Side-chain changes in a minibinder against a bacterial UPF0175 family protein

The target, a bacterial UPF0175 family protein: MQITMDIPEYFGLDKTKPEIVSTLKLYAALALFQAGKLSAGAATELAGVDRYTFMAECKKHDIPTINYTPEDLEAELADFRLAC

The starting binder, 94 residues long: SRQKDEIVDALDNLADEIFAAADRTGSEDIQKLGLLALRLSHLFQEKGISVAEFMRLLGLLMEKIKEGAEDPLIRRFYEKAKAIYEMAQALYNQ

Predicted structure:
């Protein structure tokens, strides 16, 4: 899907249009992911980056994606079933 | 160590493959599998769990992957996880 939006001219003084687009997409993806509105896969697709880059950005912005102990992982594994 | 870094890189690559498959199929279960793999990688890389603990948790993950291994895609994930386990086992045995 393509959209058109108006950006204040002062953004264009030291940034290219692709840079502006990339920044907006990344921060929208981070916000929607943090709010639980997008999966990690959908958020990385929106951001236009790989999953590792997206998770690194989450960590950088202190977005809780992993506050995990070995015990938390073990419990989730015990409950996890891959569909049969 | 360089061996630890290689193990982390391999597991991160596996998680990427799992997430890509989840995106293509729309499967919430495959998405969760990728997240669990990434969380294990984080525990090893960032939280510094021992190689023995990493192997134990990876073994549990592999058991869950094996339950779905009738699907050739899931079987491929299992084989890659097994290779990572063997890398960790080699490190543990040093």

The starting site centers on target residues 66 to 83, where hydrophobic Y68, L73, L77, F80 and L82 lie among acidic E74 and E76. The binder meets them mainly with its second and third helices. All structures here are modeled, and every effect on binding is a prediction. Each design is made from the current lead, the best so far, and compared with it. Residues belong to the binder unless marked as the target's.

The first design combines L40K and R56L. L40, in helix 2, rests against target L73, and R56, in helix 3, forms a salt bridge with target E74. Computed binding goes down. No reliable pose emerges, possibly because lysine brings a charge into a hydrophobic contact.

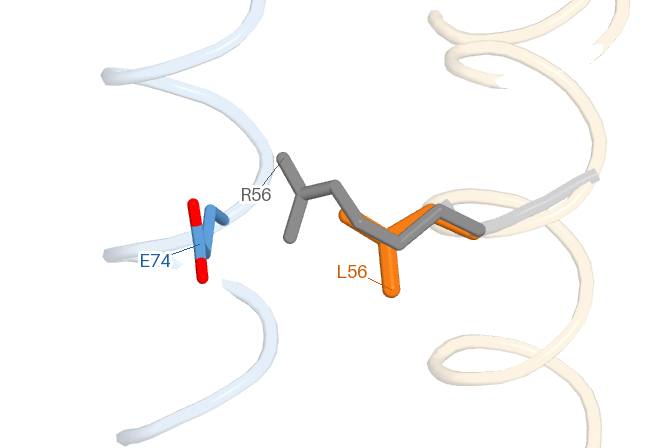
R56L is overlaid on the earlier pose near target E74, with the old side chain gray, the new one orange and the target residue blue. Here and below, any dashes link polar atoms that lie close in one sampled model; the text goes by what most predictions agree on, which may be fewer bonds.

Next come N13R, R39K and L60K. N13, in helix 1, has no stable partner, R39 touches target Y68 and pairs with target E76, and L60 lies against target E74. The design ranks about the same and is set aside. K39 adds a backbone hydrogen bond to target Y68 and K60 a salt bridge to target E74, but L36 and L57 lose target L73, perhaps offsetting the gains.

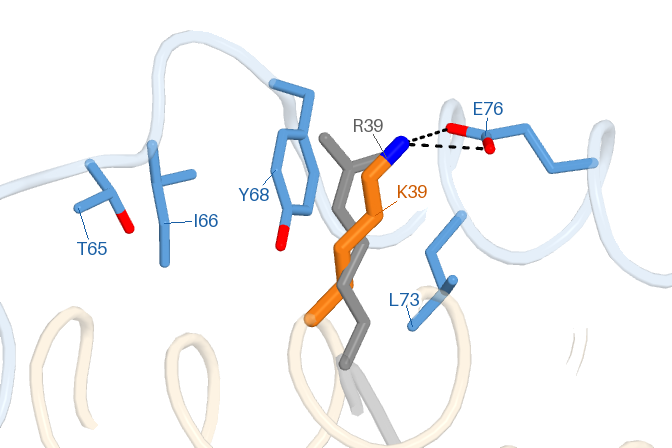
R39K is shown with target Y68, L73 and E76.

R39K is then paired with L61M, at a helix 3 leucine that contacts target L77. Predicted binding is essentially unchanged, so the starting design remains the lead. Both new residues keep the old partners, as their similar chemistry would suggest.

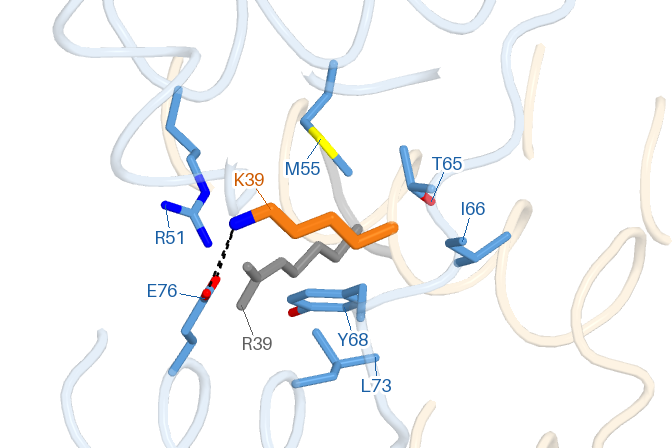
R39K appears among target M55, Y68, L73 and E76.

L33F and L40K replace helix 2 leucines that meet target F80 and L73, respectively. The pair is expected to reduce affinity, and the binder cannot be placed with confidence. This second setback involving L40K suggests that position 40 should stay hydrophobic, although neither design isolates it.

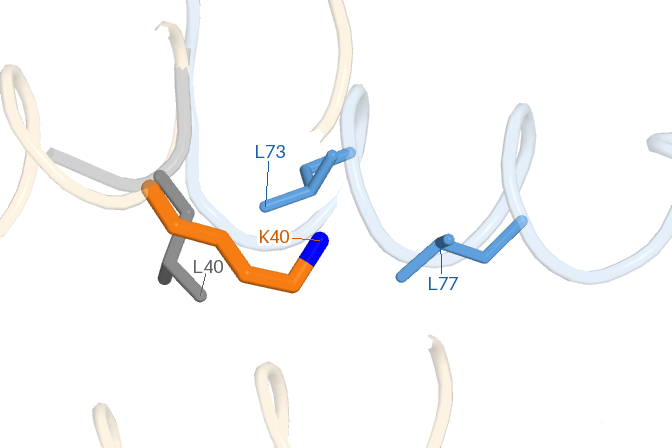
L40K is overlaid on the earlier pose beside target L73 and L77.

Another design joins R39K and L60K, beside the target's E76 and E74, with E70G, at a loop residue lacking any steady contact. Computed binding holds level, and nothing is kept. K60 again gains its salt bridge while L36 loses target L73, so the extra charge pair seems to bring little net benefit.

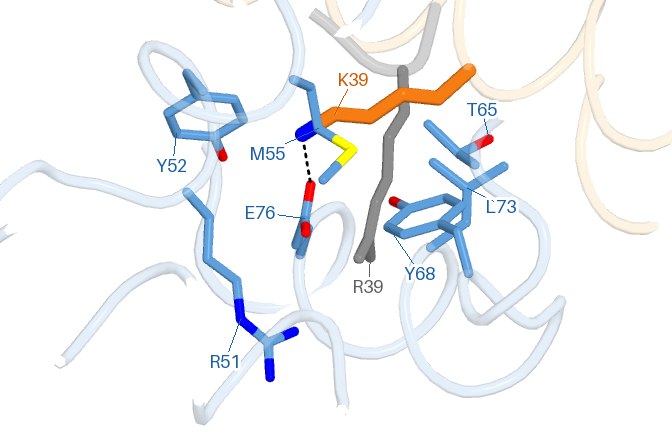
R39K is drawn with target M55, Y68 and E76.

L11F alters a helix 1 residue with no regular target partner, while L36V shortens one touching target L73, E76 and F80. The design is inferior by the score, and its pose is uncertain. Valine may be too short to span this patch, or phenylalanine may disturb the binder's own packing.

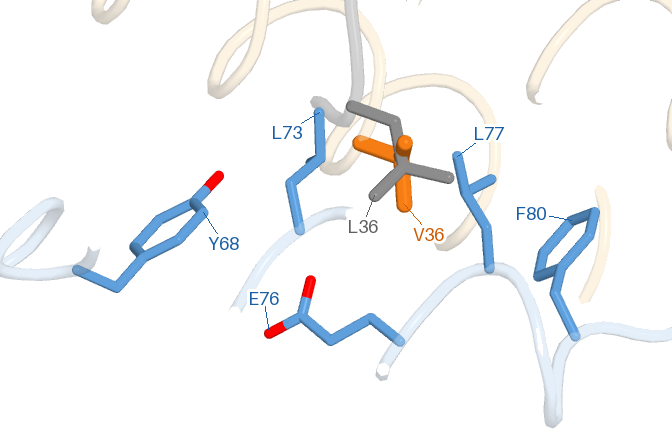
L36V faces target L73, E76, L77 and F80.

R39K, beside target Y68 and E76, now accompanies H42A, which removes a helix 2 ring lying against target I66. This is predicted to improve binding, and both changes enter the current lead. K39 keeps the salt bridge and contacts target M55, Y68 and L73, while S41 and Q45 gain hydrogen bonds to target K59. Since earlier designs with R39K are neutral, the small alanine plausibly helps by letting its neighbors settle closer, though it is not tested alone.

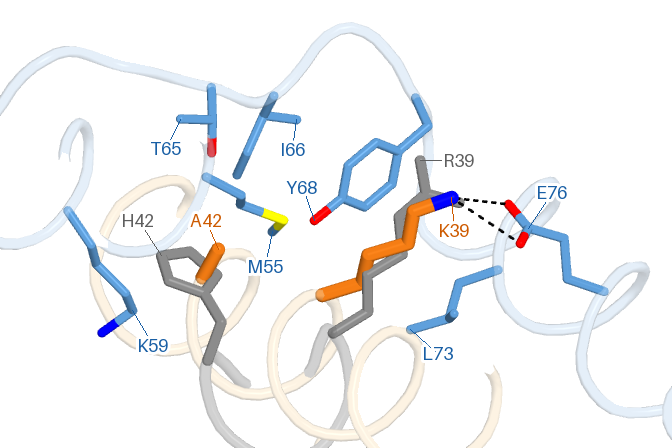
R39K and H42A are shown with target M55, K59, I66, Y68 and E76.

On this lead, E46Y is combined with L60K. E46 touches target P64 and I66 and hydrogen-bonds to the backbone of target T65, and L60 still meets target E74. The ranking hardly moves, and the lead stays. Y46 bonds to target D62 instead and K60 pairs with target E74, while D29 loses target L82, apparently an even trade.

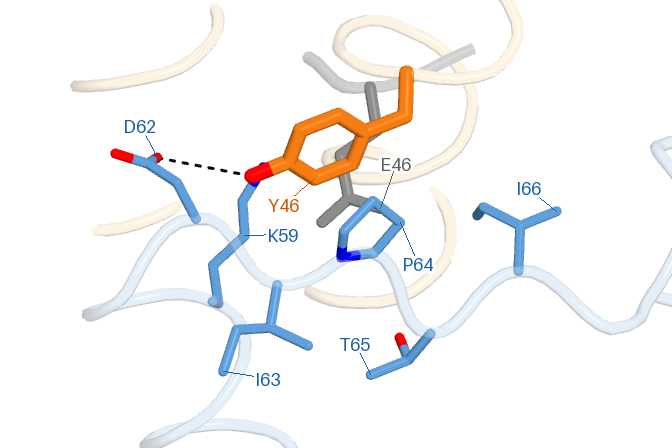
E46Y sits near target D62, P64, T65 and I66.

L43I changes a helix 2 leucine nestled among target I66, Y68, P70 and L73, and I74F enlarges a helix 4 contact with target L82. The design ranks worse. F74 retains that partner, but I43 loses target I66. Isoleucine branches nearer the backbone, which may suit this spot less well.

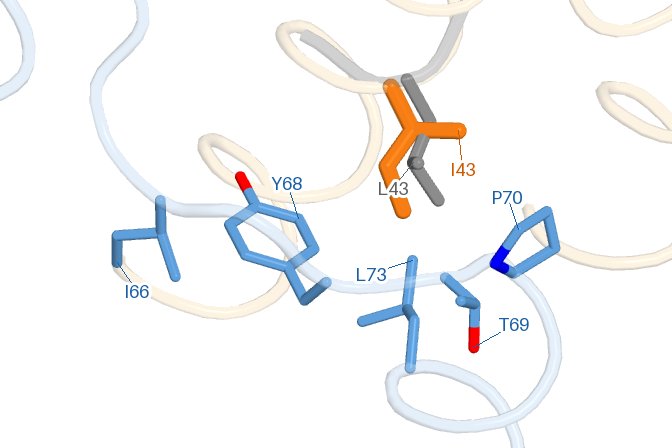
L43I is drawn with target I66, Y68, P70 and L73.

L35Q and L38A replace two helix 2 leucines that touch target M55, with L38 also reaching target A56 and K59. Computed binding goes up sharply, making this the current lead. The new side chains make little contact themselves, but the pose shifts. In helix 1, D12 and D16 now hydrogen-bond to the backbone of target G41 and S39, while D12 and S41 of the binder release target K59. The leucines may have held the binder in a less favorable position.

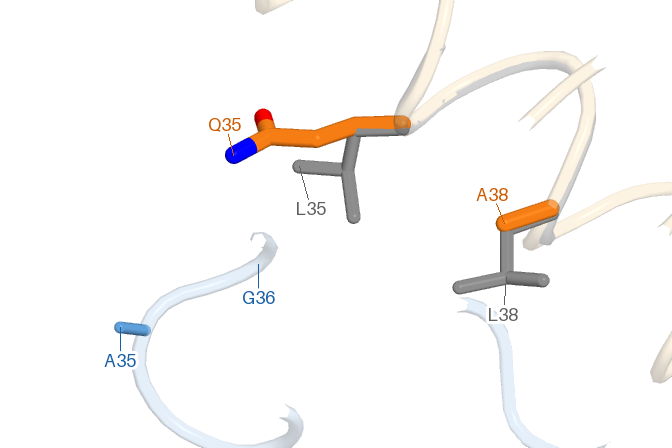
L38A and L35Q appear with target A35 and G36, with the old binder overlaid on the new pose.

F19L, Q45F and E46Y follow. F19 lies along target G36, K37 and L38, Q45 grazes target R51, and E46 now pairs with that arginine and touches target I66. Together they are expected to enhance affinity, and all three join the lead. L19 keeps target K37 and L38. F45 and Y46 both lie against target R51 and Y52, and Y46 also reaches target M55 and I66 and bonds to the arginine's backbone. Aromatic rings probably suit this broad surface, which Y46 does not reach in the earlier pose.

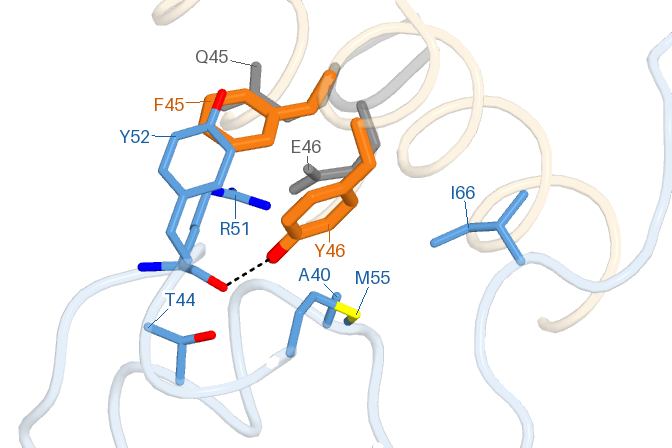
E46Y and Q45F are shown with target R51, Y52, M55 and I66.

L33I, A38H and K47W alter helix 2 contacts with target F80, S39 and I66, respectively. They are predicted to impair binding severely. Without a dependable pose the cause is unclear, but histidine may crowd the space where alanine fits against target S39.

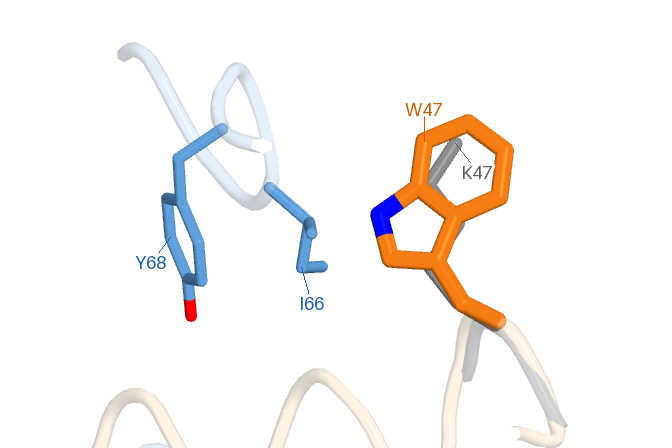
K47W is overlaid on the earlier pose near target I66 and Y68.

A15V enlarges a helix 1 residue that just brushes target S39, and L57F a helix 3 residue touching target E74. The design ranks far worse. V15 presses on target S39 and F57 adds target P70 and L73, yet A38 loses target S39 and Y46 loses target R51. Added bulk may push apart contacts that matter more than those it creates.

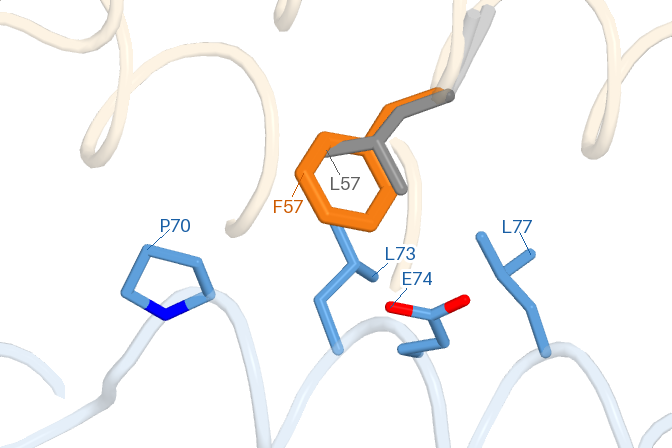
L57F lies beside target P70, L73, E74 and L77.

Next are D23E, L36F and K39R. D23 and K39 form salt bridges with target K37 and E76, and L36 touches target E76, L77 and F80. Expected affinity stays about the same, as does the lead. Both bridges survive, and F36 meets target L73 and L77 while L40 loses target L73, suggesting that packing is merely redistributed.

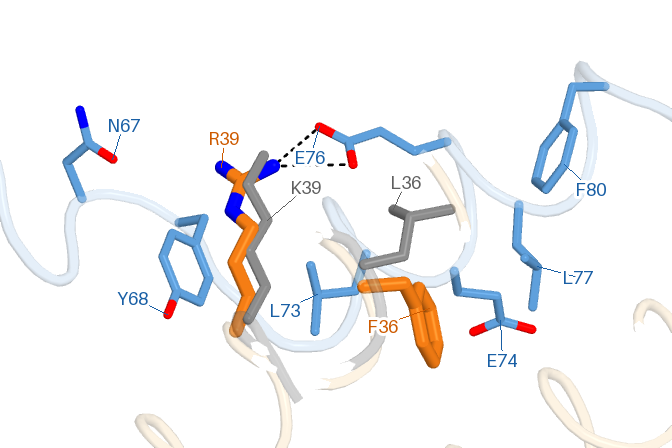
K39R and L36F appear with target Y68, L73, E76 and L77.

A15L, K47F and K64V come together. A15 borders target S39, K47 touches target I66, and K64, in helix 3, hydrogen-bonds to the backbone of target A78 and F80, close to the like charge of target R81. Computed binding drops steeply, with no convincing pose. Valine's side chain cannot make those bonds, and this design shares added bulk at 15 and an aromatic at 47 with earlier large losses, so any of the three could contribute.

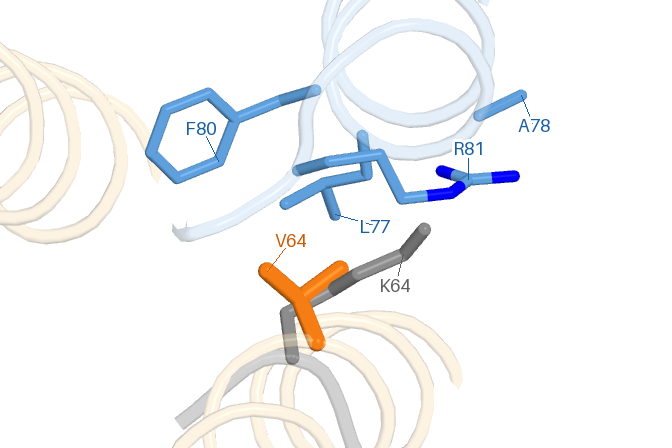
K64V is drawn with target L77, A78, F80 and R81.

In helix 3, R56P replaces the arginine paired with target E74, and E67Q a glutamate that skims target R81. The design is comparable by the score and is not kept. P56 has no steady contact, Q67 remains marginal and L60 gains target L77, so the salt bridge appears dispensable.

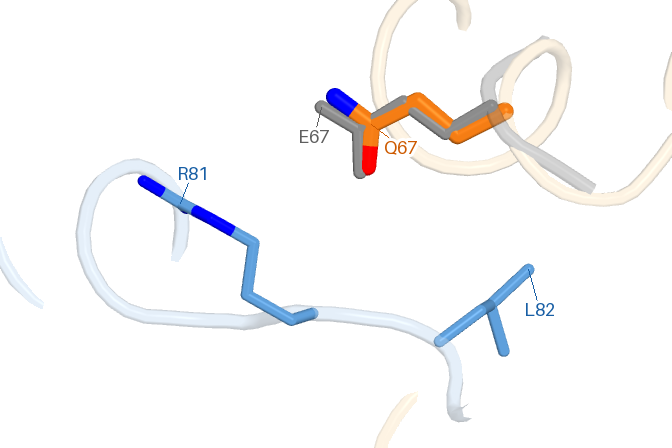
E67Q is shown near target R81 and L82.

The best design carries F19L, L35Q, L38A, R39K, H42A, Q45F and E46Y. It ranks far better than the start and has a confidently predicted interface.

Its sequence: SRQKDEIVDALDNLADEILAAADRTGSEDIQKLGQLAAKLSALFFYKGISVAEFMRLLGLLMEKIKEGAEDPLIRRFYEKAKAIYEMAQALYNQ

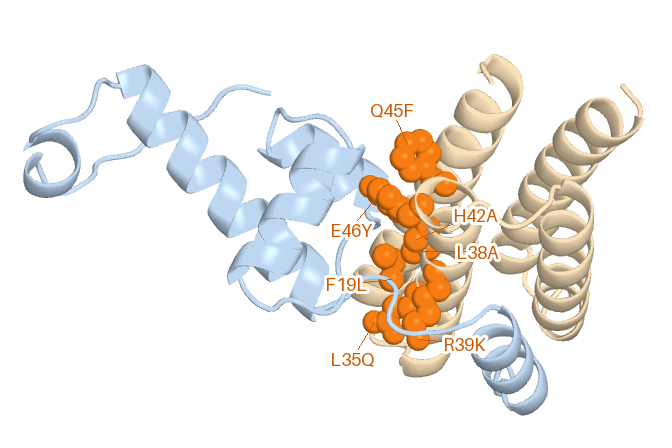
The whole final complex has the target in pale blue and the binder in pale orange, with side chains that differ from the start as orange spheres.

The predictions favor a binder that covers the target's Y68, L73, L77 and F80 with hydrophobic residues, here leucines at 33, 36, 40, 43 and 61. Around them sit a positive charge at 39 for target E76 and a lysine at 64 for the target backbone. The favored combinations put alanines at 38 and 42, glutamine at 35, and aromatics at 45 and 46 against target R51 and Y52. Helix 1 engages the target's K37 to G41 stretch through leucine at 19 and acidic residues at 12, 16 and 23.

Extra salt bridges to target E74 bring no clear predicted gain. Because changes come in groups, the warnings are tentative, but the predictions disfavor lysine at 40, valine at 36 or 64, isoleucine at 43, added bulk at 15 or 38, and aromatics at 47.